# Editing a nanobody against a DUF4176 protein

The target is a DUF4176 domain-containing protein from Lactobacillales.

Target sequence: MLPIGSIVFLQEGSQKLMIISRSVVVEEQGRNVLFDYSASLYPLGINPERTYYFNKENIDKVIFEGYKDEEEERFQELYEQWLEDEGSRYPKGKVVGKDK

Starting nanobody, numbered sequentially: EVQLVESGGGVVQPGRSLRLSCAASGFRISFYSMHWVRQAPGKGLEWIGNIDPFGYTNYNPSLKSLVTISRDDSTNTLYLQMNSLRAEDTAIYYCARALEPFIPGSPLDYWGKGTLVTVSS

Every structure and binding effect here comes from computed predictions of the complex, and none is measured.

## The target's helical face

The first trial changes the binder's phenylalanine 54 to asparagine and phenylalanine 102 to proline. The predicted complex is looser than the starting one, which remains the current lead. Phe54, in the CDR2 loop, rests against target Glu71, Arg74 and Phe75, while Phe102, in CDR3, nestles among target Phe75, Leu78, Tyr79 and Trp82. The variant cannot be placed reliably, plausibly because both rings are gone from this largely hydrophobic surface.

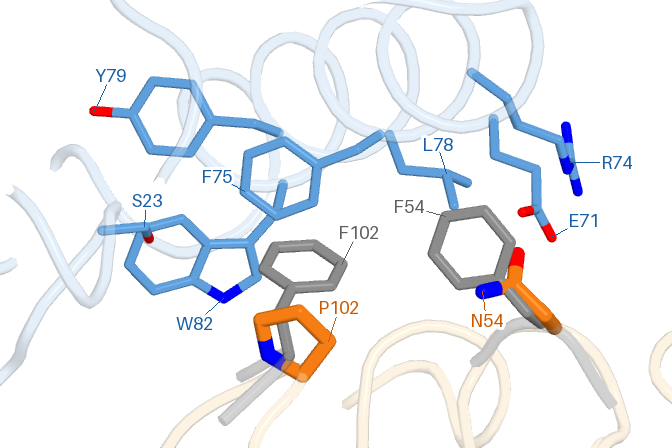
Phenylalanine 54 to asparagine and phenylalanine 102 to proline are overlaid on the earlier pose, with old side chains gray, new ones orange and target residues, including Phe75 and Trp82, blue. In every panel, a dashed line is a polar contact in that particular model; the text counts only contacts that most of the models share.

For arginine 28 to serine with proline 101 to leucine, binding is expected to fall. Arg28, in CDR1, forms a salt bridge with target Asp85, and Pro101 leans on target Trp82. Serine has no charge to pair and leucine relaxes proline's backbone constraint, but without a dependable structure neither can be singled out.

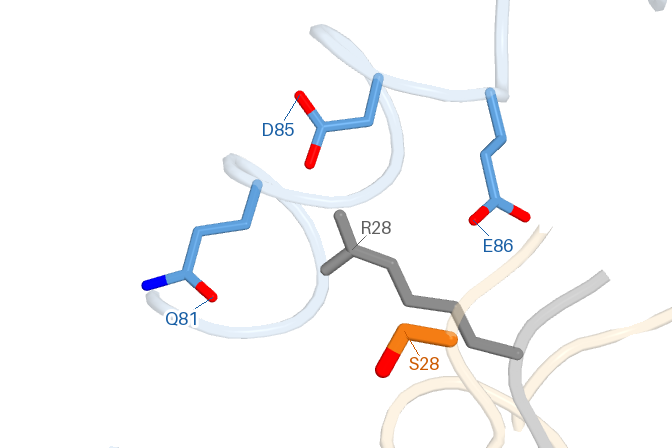
Arginine 28 to serine is shown beside target Gln81, Asp85 and Glu86.

## CDR3 and the target's strands

The next trial changes serine 30 to glutamine, serine 33 to alanine, glutamate 100 to serine and isoleucine 103 to valine. Predicted binding is greatly enhanced, and all four edits carry forward as the current lead.

Where Glu100 lay against target Val25, Ser100 hydrogen-bonds to that residue's backbone and rests on target Val24. Binder Leu99 now meets target Val25, and Val103 brushes target Ser21 through Val24, where isoleucine only grazed Ser23. In CDR1, Gln30 just reaches target Gln81, while position 33 still has no steady partner. A small, neutral residue may suit the valine pair better than a carboxylate, though no edit is tested alone.

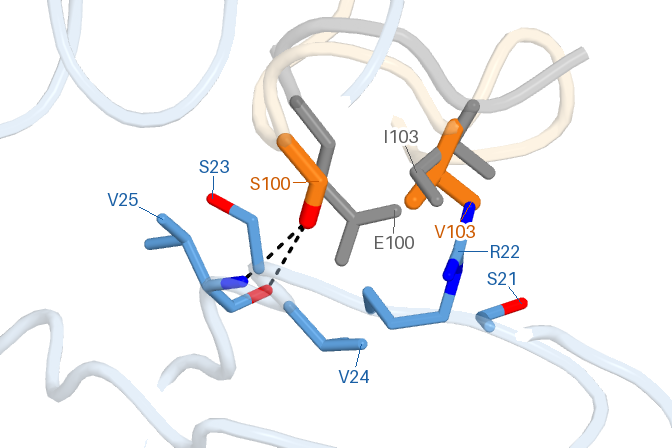
Glutamate 100 to serine and isoleucine 103 to valine are shown along target Ser21 through Val25.

## Around target Trp82 and Ser23

With tyrosine 32 to tryptophan, phenylalanine 54 to tyrosine, leucine 99 to valine and phenylalanine 102 to isoleucine, the variant is predicted to bind far more weakly than the current lead. Tyr32 both packs against and hydrogen-bonds to target Trp82 and Glu86, a fit that bulkier tryptophan may not reproduce. The other edits reshape side chains touching target Phe75 and Val25. No trustworthy pose emerges to separate these effects.

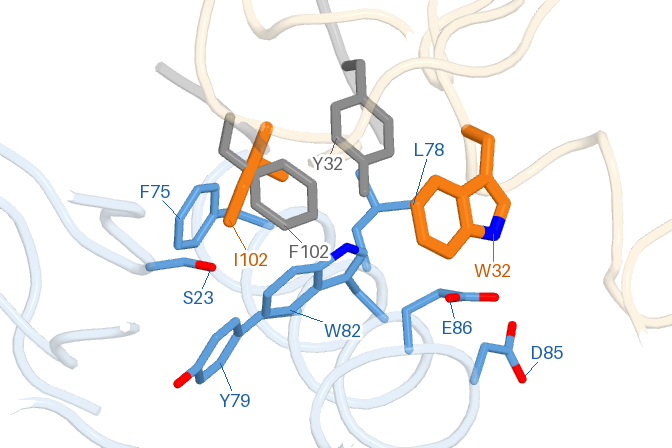
Tyrosine 32 to tryptophan and phenylalanine 102 to isoleucine appear with target Phe75, Tyr79, Trp82 and Glu86.

Arginine 28 to serine with valine 103 to serine gives a much looser modelled complex. Ser28 keeps the backbone hydrogen bond to target Glu86, but Ser103 grazes only target Ser23. Binder Phe54 also loses target Glu71, and Ser100 loses target Val24, suggesting a poorer fit across the interface.

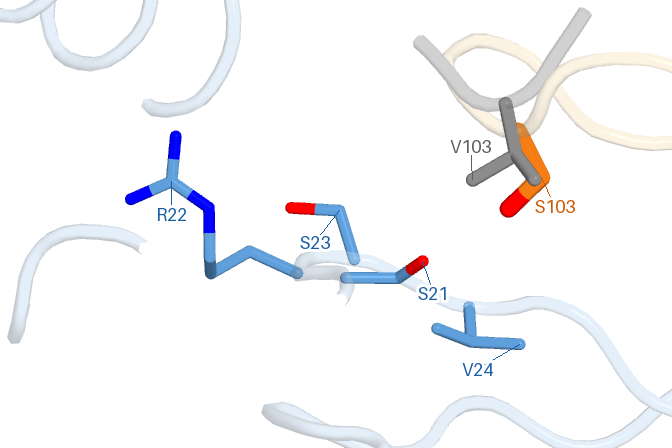
Valine 103 to serine is shown beside target Ser21 through Val24.

For tyrosine 56 to arginine with valine 103 to alanine, binding is expected to hold, and the current lead stays. Arg56, in CDR2, replaces a hydrogen bond to target Glu71 with a salt bridge. Ala103 has no steady contact and Ser100 loses target Val24, while Phe54 gains target Leu78 and Phe102 gains target Ser23. These gains and losses may cancel.

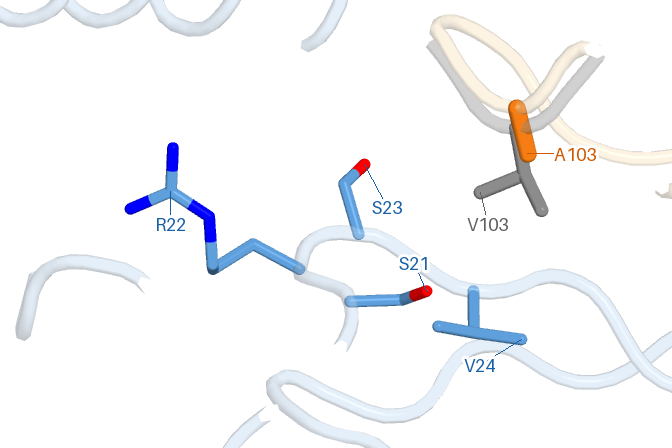
Valine 103 to alanine is shown beside target Ser21 through Val24.

Next come tyrosine 32 to glutamate and phenylalanine 102 to tryptophan; predicted binding is sharply diminished. Glu32 keeps a hydrogen bond to target Trp82 and pairs with target Arg89, but it gives up the ring's packing and sits near target Asp85, where like charges may repel. Binder Arg28 and Phe31 both lose target Glu86. Trp102 retains phenylalanine's partners, although its bulk could also disturb the fit.

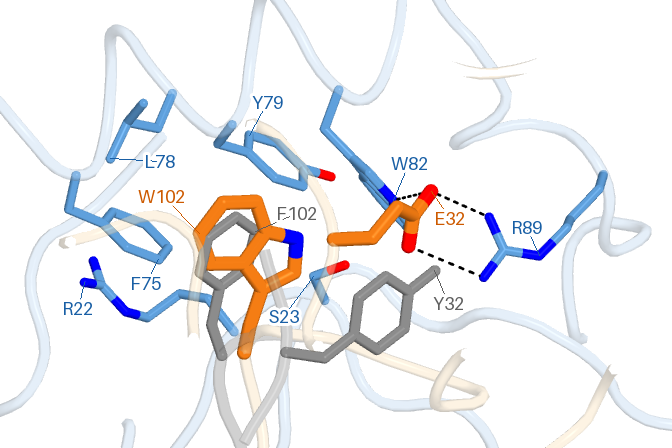
Tyrosine 32 to glutamate and phenylalanine 102 to tryptophan appear with target Phe75, Tyr79, Trp82 and Arg89.

## CDR1 along the helix

This trial changes phenylalanine 27 to histidine, glutamine 30 to tyrosine, phenylalanine 31 to leucine and proline 101 to tyrosine. All told, the variant is predicted to bind much more weakly. Tyr30 gains packing against target Leu78 and Gln81, hydrogen-bonding to the latter, while His27 loses a faint contact with target Glu86. Phe31 spanned target Leu78, Gln81, Trp82 and Glu86, but leucine reaches only Leu78 and Gln81. Target Trp82 also loses its packing with binder position 101 and its hydrogen bond with Tyr32, which the new contacts apparently cannot offset.

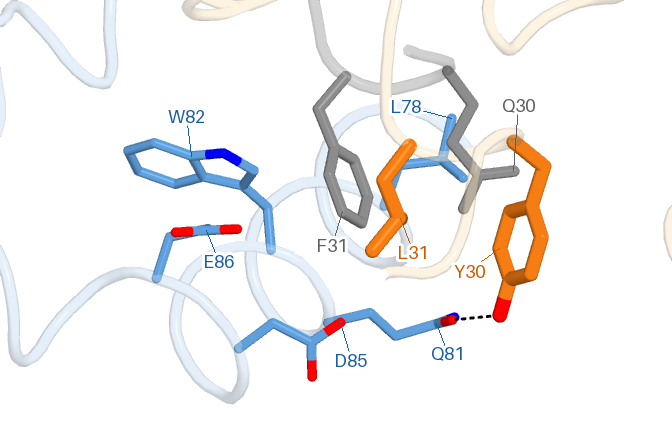
Glutamine 30 to tyrosine and phenylalanine 31 to leucine appear with target Leu78, Gln81 and Trp82.

With phenylalanine 31 to tyrosine, phenylalanine 54 to glutamate, arginine 97 to tryptophan and leucine 99 to phenylalanine, the computed complex is far looser. Its geometry is uncertain, but Glu54 would put a negative charge near target Glu71 and Phe75. Rings might also crowd the spots where Arg97 skims target Glu86 and Tyr90 and where Leu99 meets target Val25.

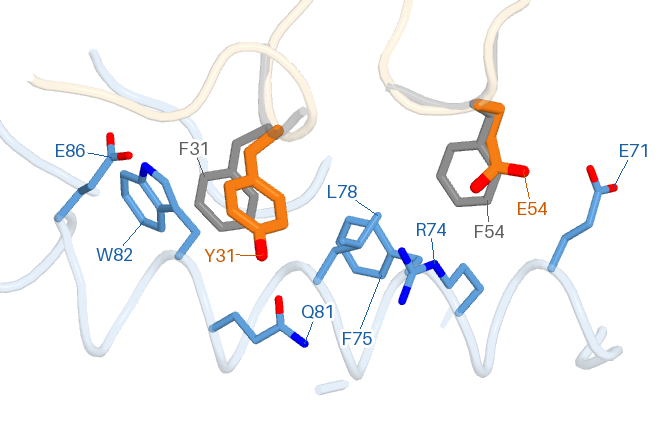
Phenylalanine 31 to tyrosine and phenylalanine 54 to glutamate are overlaid on the earlier pose near target Glu71, Phe75 and Trp82.

For glycine 26 to proline, phenylalanine 31 to arginine, leucine 99 to alanine and serine 100 to glutamate, binding is expected to fall steeply. Proline stiffens a flexible spot near target Arg89, arginine replaces a ring lying on the helix, and the CDR3 edits alter the residues holding target Val24 and Val25. Any of these could matter, and there is no reliable pose to decide.

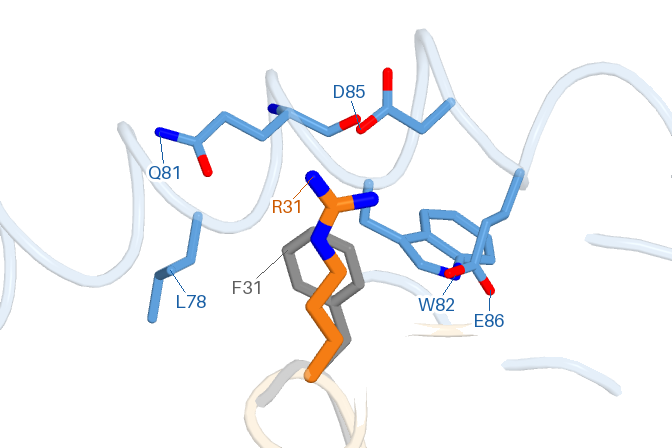
Phenylalanine 31 to arginine is overlaid on the earlier pose near target Leu78, Trp82 and Glu86.

Arginine 28 to serine and glutamine 30 to serine leave predicted binding greatly diminished. In the current lead, Arg28 makes only a backbone hydrogen bond to target Glu86, and Gln30 merely brushes target Gln81. These modest contacts do not explain so large a drop, and the variant's placement is unresolved.

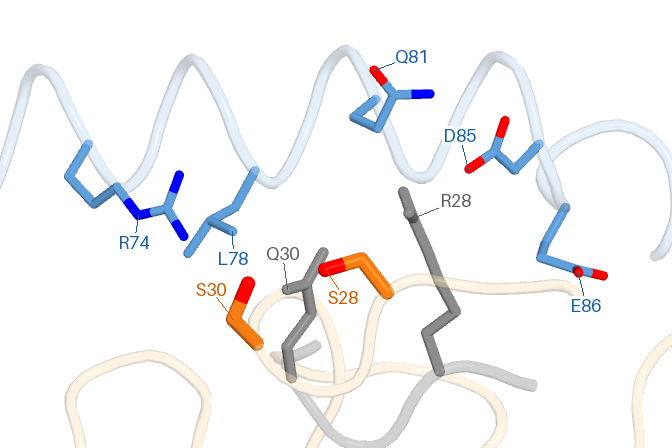
Arginine 28 to serine and glutamine 30 to serine appear with target Gln81, Asp85 and Glu86.

## Where CDR1 and CDR3 share the helix

A variant combining arginine 28 to serine, phenylalanine 31 to methionine, phenylalanine 102 to tyrosine and valine 103 to tyrosine is predicted to bind far more weakly. It finds no convincing pose. Methionine removes a flat ring from target Trp82, Tyr102 brings a hydroxyl to a hydrophobic patch, and Tyr103 may be too large beside target Ser21 through Val24.

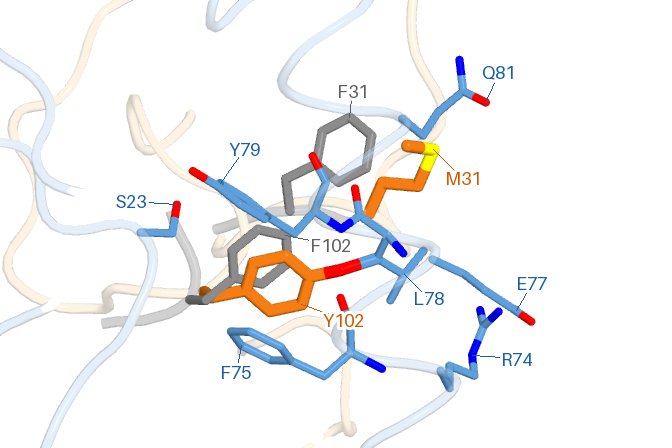
Phenylalanine 31 to methionine and phenylalanine 102 to tyrosine appear with target Phe75, Leu78, Tyr79 and Gln81.

Proline 101 to leucine with phenylalanine 102 to threonine yields a much looser predicted complex. Both original residues press against target Trp82. The new arrangement is uncertain, but small, polar threonine seems unlikely to cover the surface that phenylalanine does.

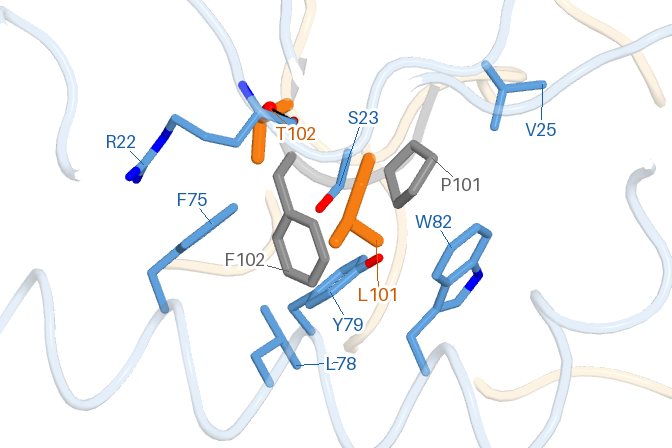
Proline 101 to leucine and phenylalanine 102 to threonine appear with target Phe75, Leu78, Tyr79 and Trp82.

For phenylalanine 27 to arginine with glutamine 30 to serine, binding is expected to drop sharply. The original residues only skim target Glu86 and Gln81, respectively, and the variant has no dependable pose, so contacts explain little. Phe27 may instead help shape CDR1, as it often does in antibodies.

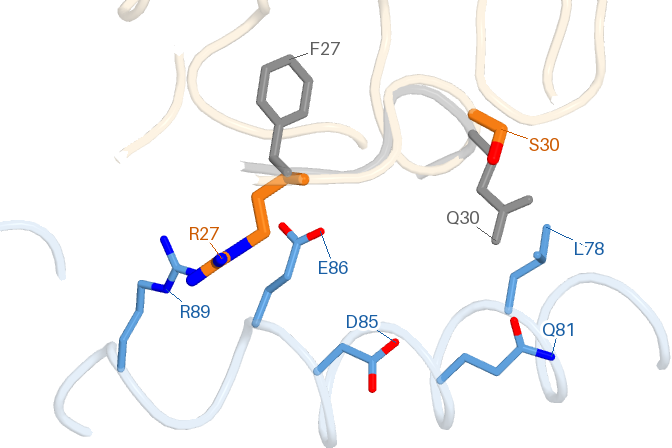
Phenylalanine 27 to arginine and glutamine 30 to serine are overlaid on the earlier pose near target Gln81, Glu86 and Arg89.

Another trial changes phenylalanine 27 to aspartate, arginine 28 to isoleucine, leucine 99 to asparagine and phenylalanine 102 to aspartate; computed binding is severely diminished. The variant cannot be positioned with confidence. In the old pose, CDR1 would turn more negative beside target Glu86, Asn99 would face hydrophobic target Val25, and Asp102 would bring charge among the target's aromatic rings, all plausibly costly.

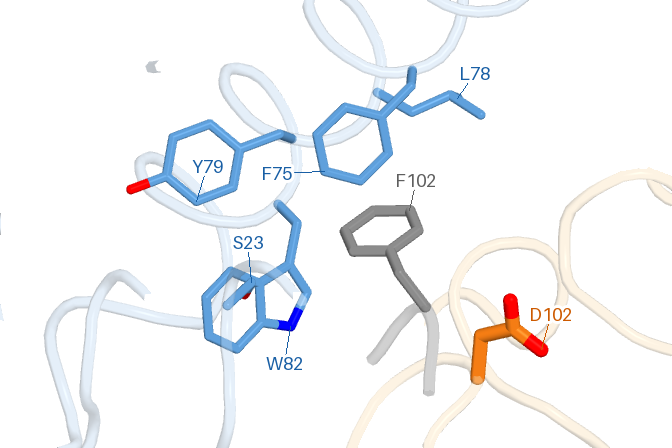
Phenylalanine 102 to aspartate is overlaid on the earlier pose among target Phe75, Leu78, Tyr79 and Trp82.

## The flanks of CDR3 and CDR1

With glycine 105 to leucine and aspartate 109 to alanine, the variant is predicted to bind more strongly, and both edits join the current lead. Neither CDR3 position steadily touches the target before or after, though Phe102 gains packing against target Ser23. The benefit may be indirect, through the loop's shape.

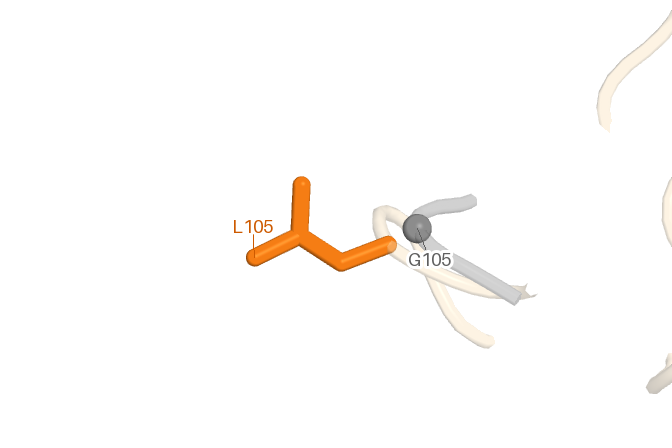
Glycine 105 to leucine is shown with no target residue close enough to draw.

Glutamine 30 to serine with alanine 33 to serine makes the modelled complex far looser than the current lead's. Gln30, which by now hydrogen-bonds to target Gln81, gives way to a serine making a backbone hydrogen bond to target Arg74, and position 33 still lacks a steady contact. The binder shifts: Phe31 leaves target Trp82 and Glu86 and picks up target Glu77, while Arg28 loses its bond to target Glu86. Glutamine's reach may help align CDR1, but Ser33 could also contribute to the shift.

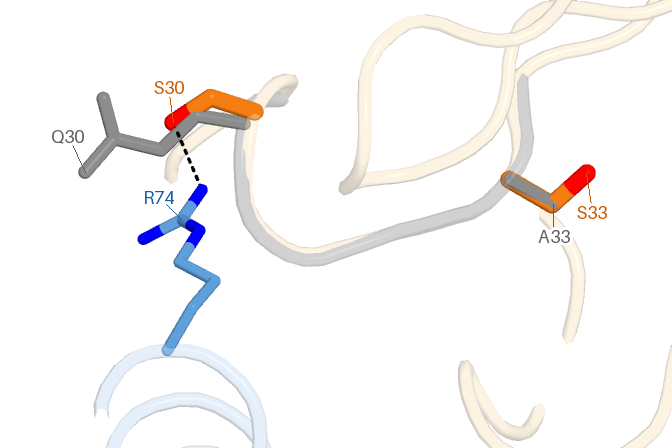
Glutamine 30 to serine and alanine 33 to serine appear with target Arg74, the old binder overlaid on the new pose.

## The whole interface

The best design carries serine 30 to glutamine, serine 33 to alanine, glutamate 100 to serine, isoleucine 103 to valine, glycine 105 to leucine and aspartate 109 to alanine. Its interface is confidently modelled, and it is predicted to bind far better than the start.

Final sequence: EVQLVESGGGVVQPGRSLRLSCAASGFRIQFYAMHWVRQAPGKGLEWIGNIDPFGYTNYNPSLKSLVTISRDDSTNTLYLQMNSLRAEDTAIYYCARALSPFVPLSPLAYWGKGTLVTVSS

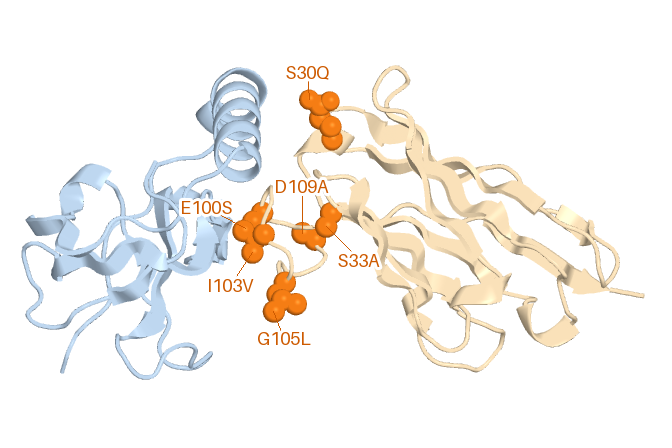
The final complex shows the target in pale blue and the binder in pale orange, with side chains that differ from the start as orange spheres.

The predictions favor a binder that covers the target's hydrophobic helical face with rings: Phe31, Tyr32, Pro101 and Phe102 around target Trp82, and Phe54 on target Arg74 and Phe75. Along the polar edge, they favor long side chains, with Gln30 reaching target Gln81 and Arg28 pairing with target Asp85. At target Val24 and Val25, they favor hydrophobic Leu99 beside a small, hydrogen-bonding Ser100. Leu105 and Ala109 appear helpful as a pair, and Arg56 with Ala103 is tolerated.

They disfavor variants that replace those rings, shorten positions 28 or 30 to serine, or put acidic side chains near the target's acids or its hydrophobic patch. Since every trial combines edits, each single-position preference remains an inference.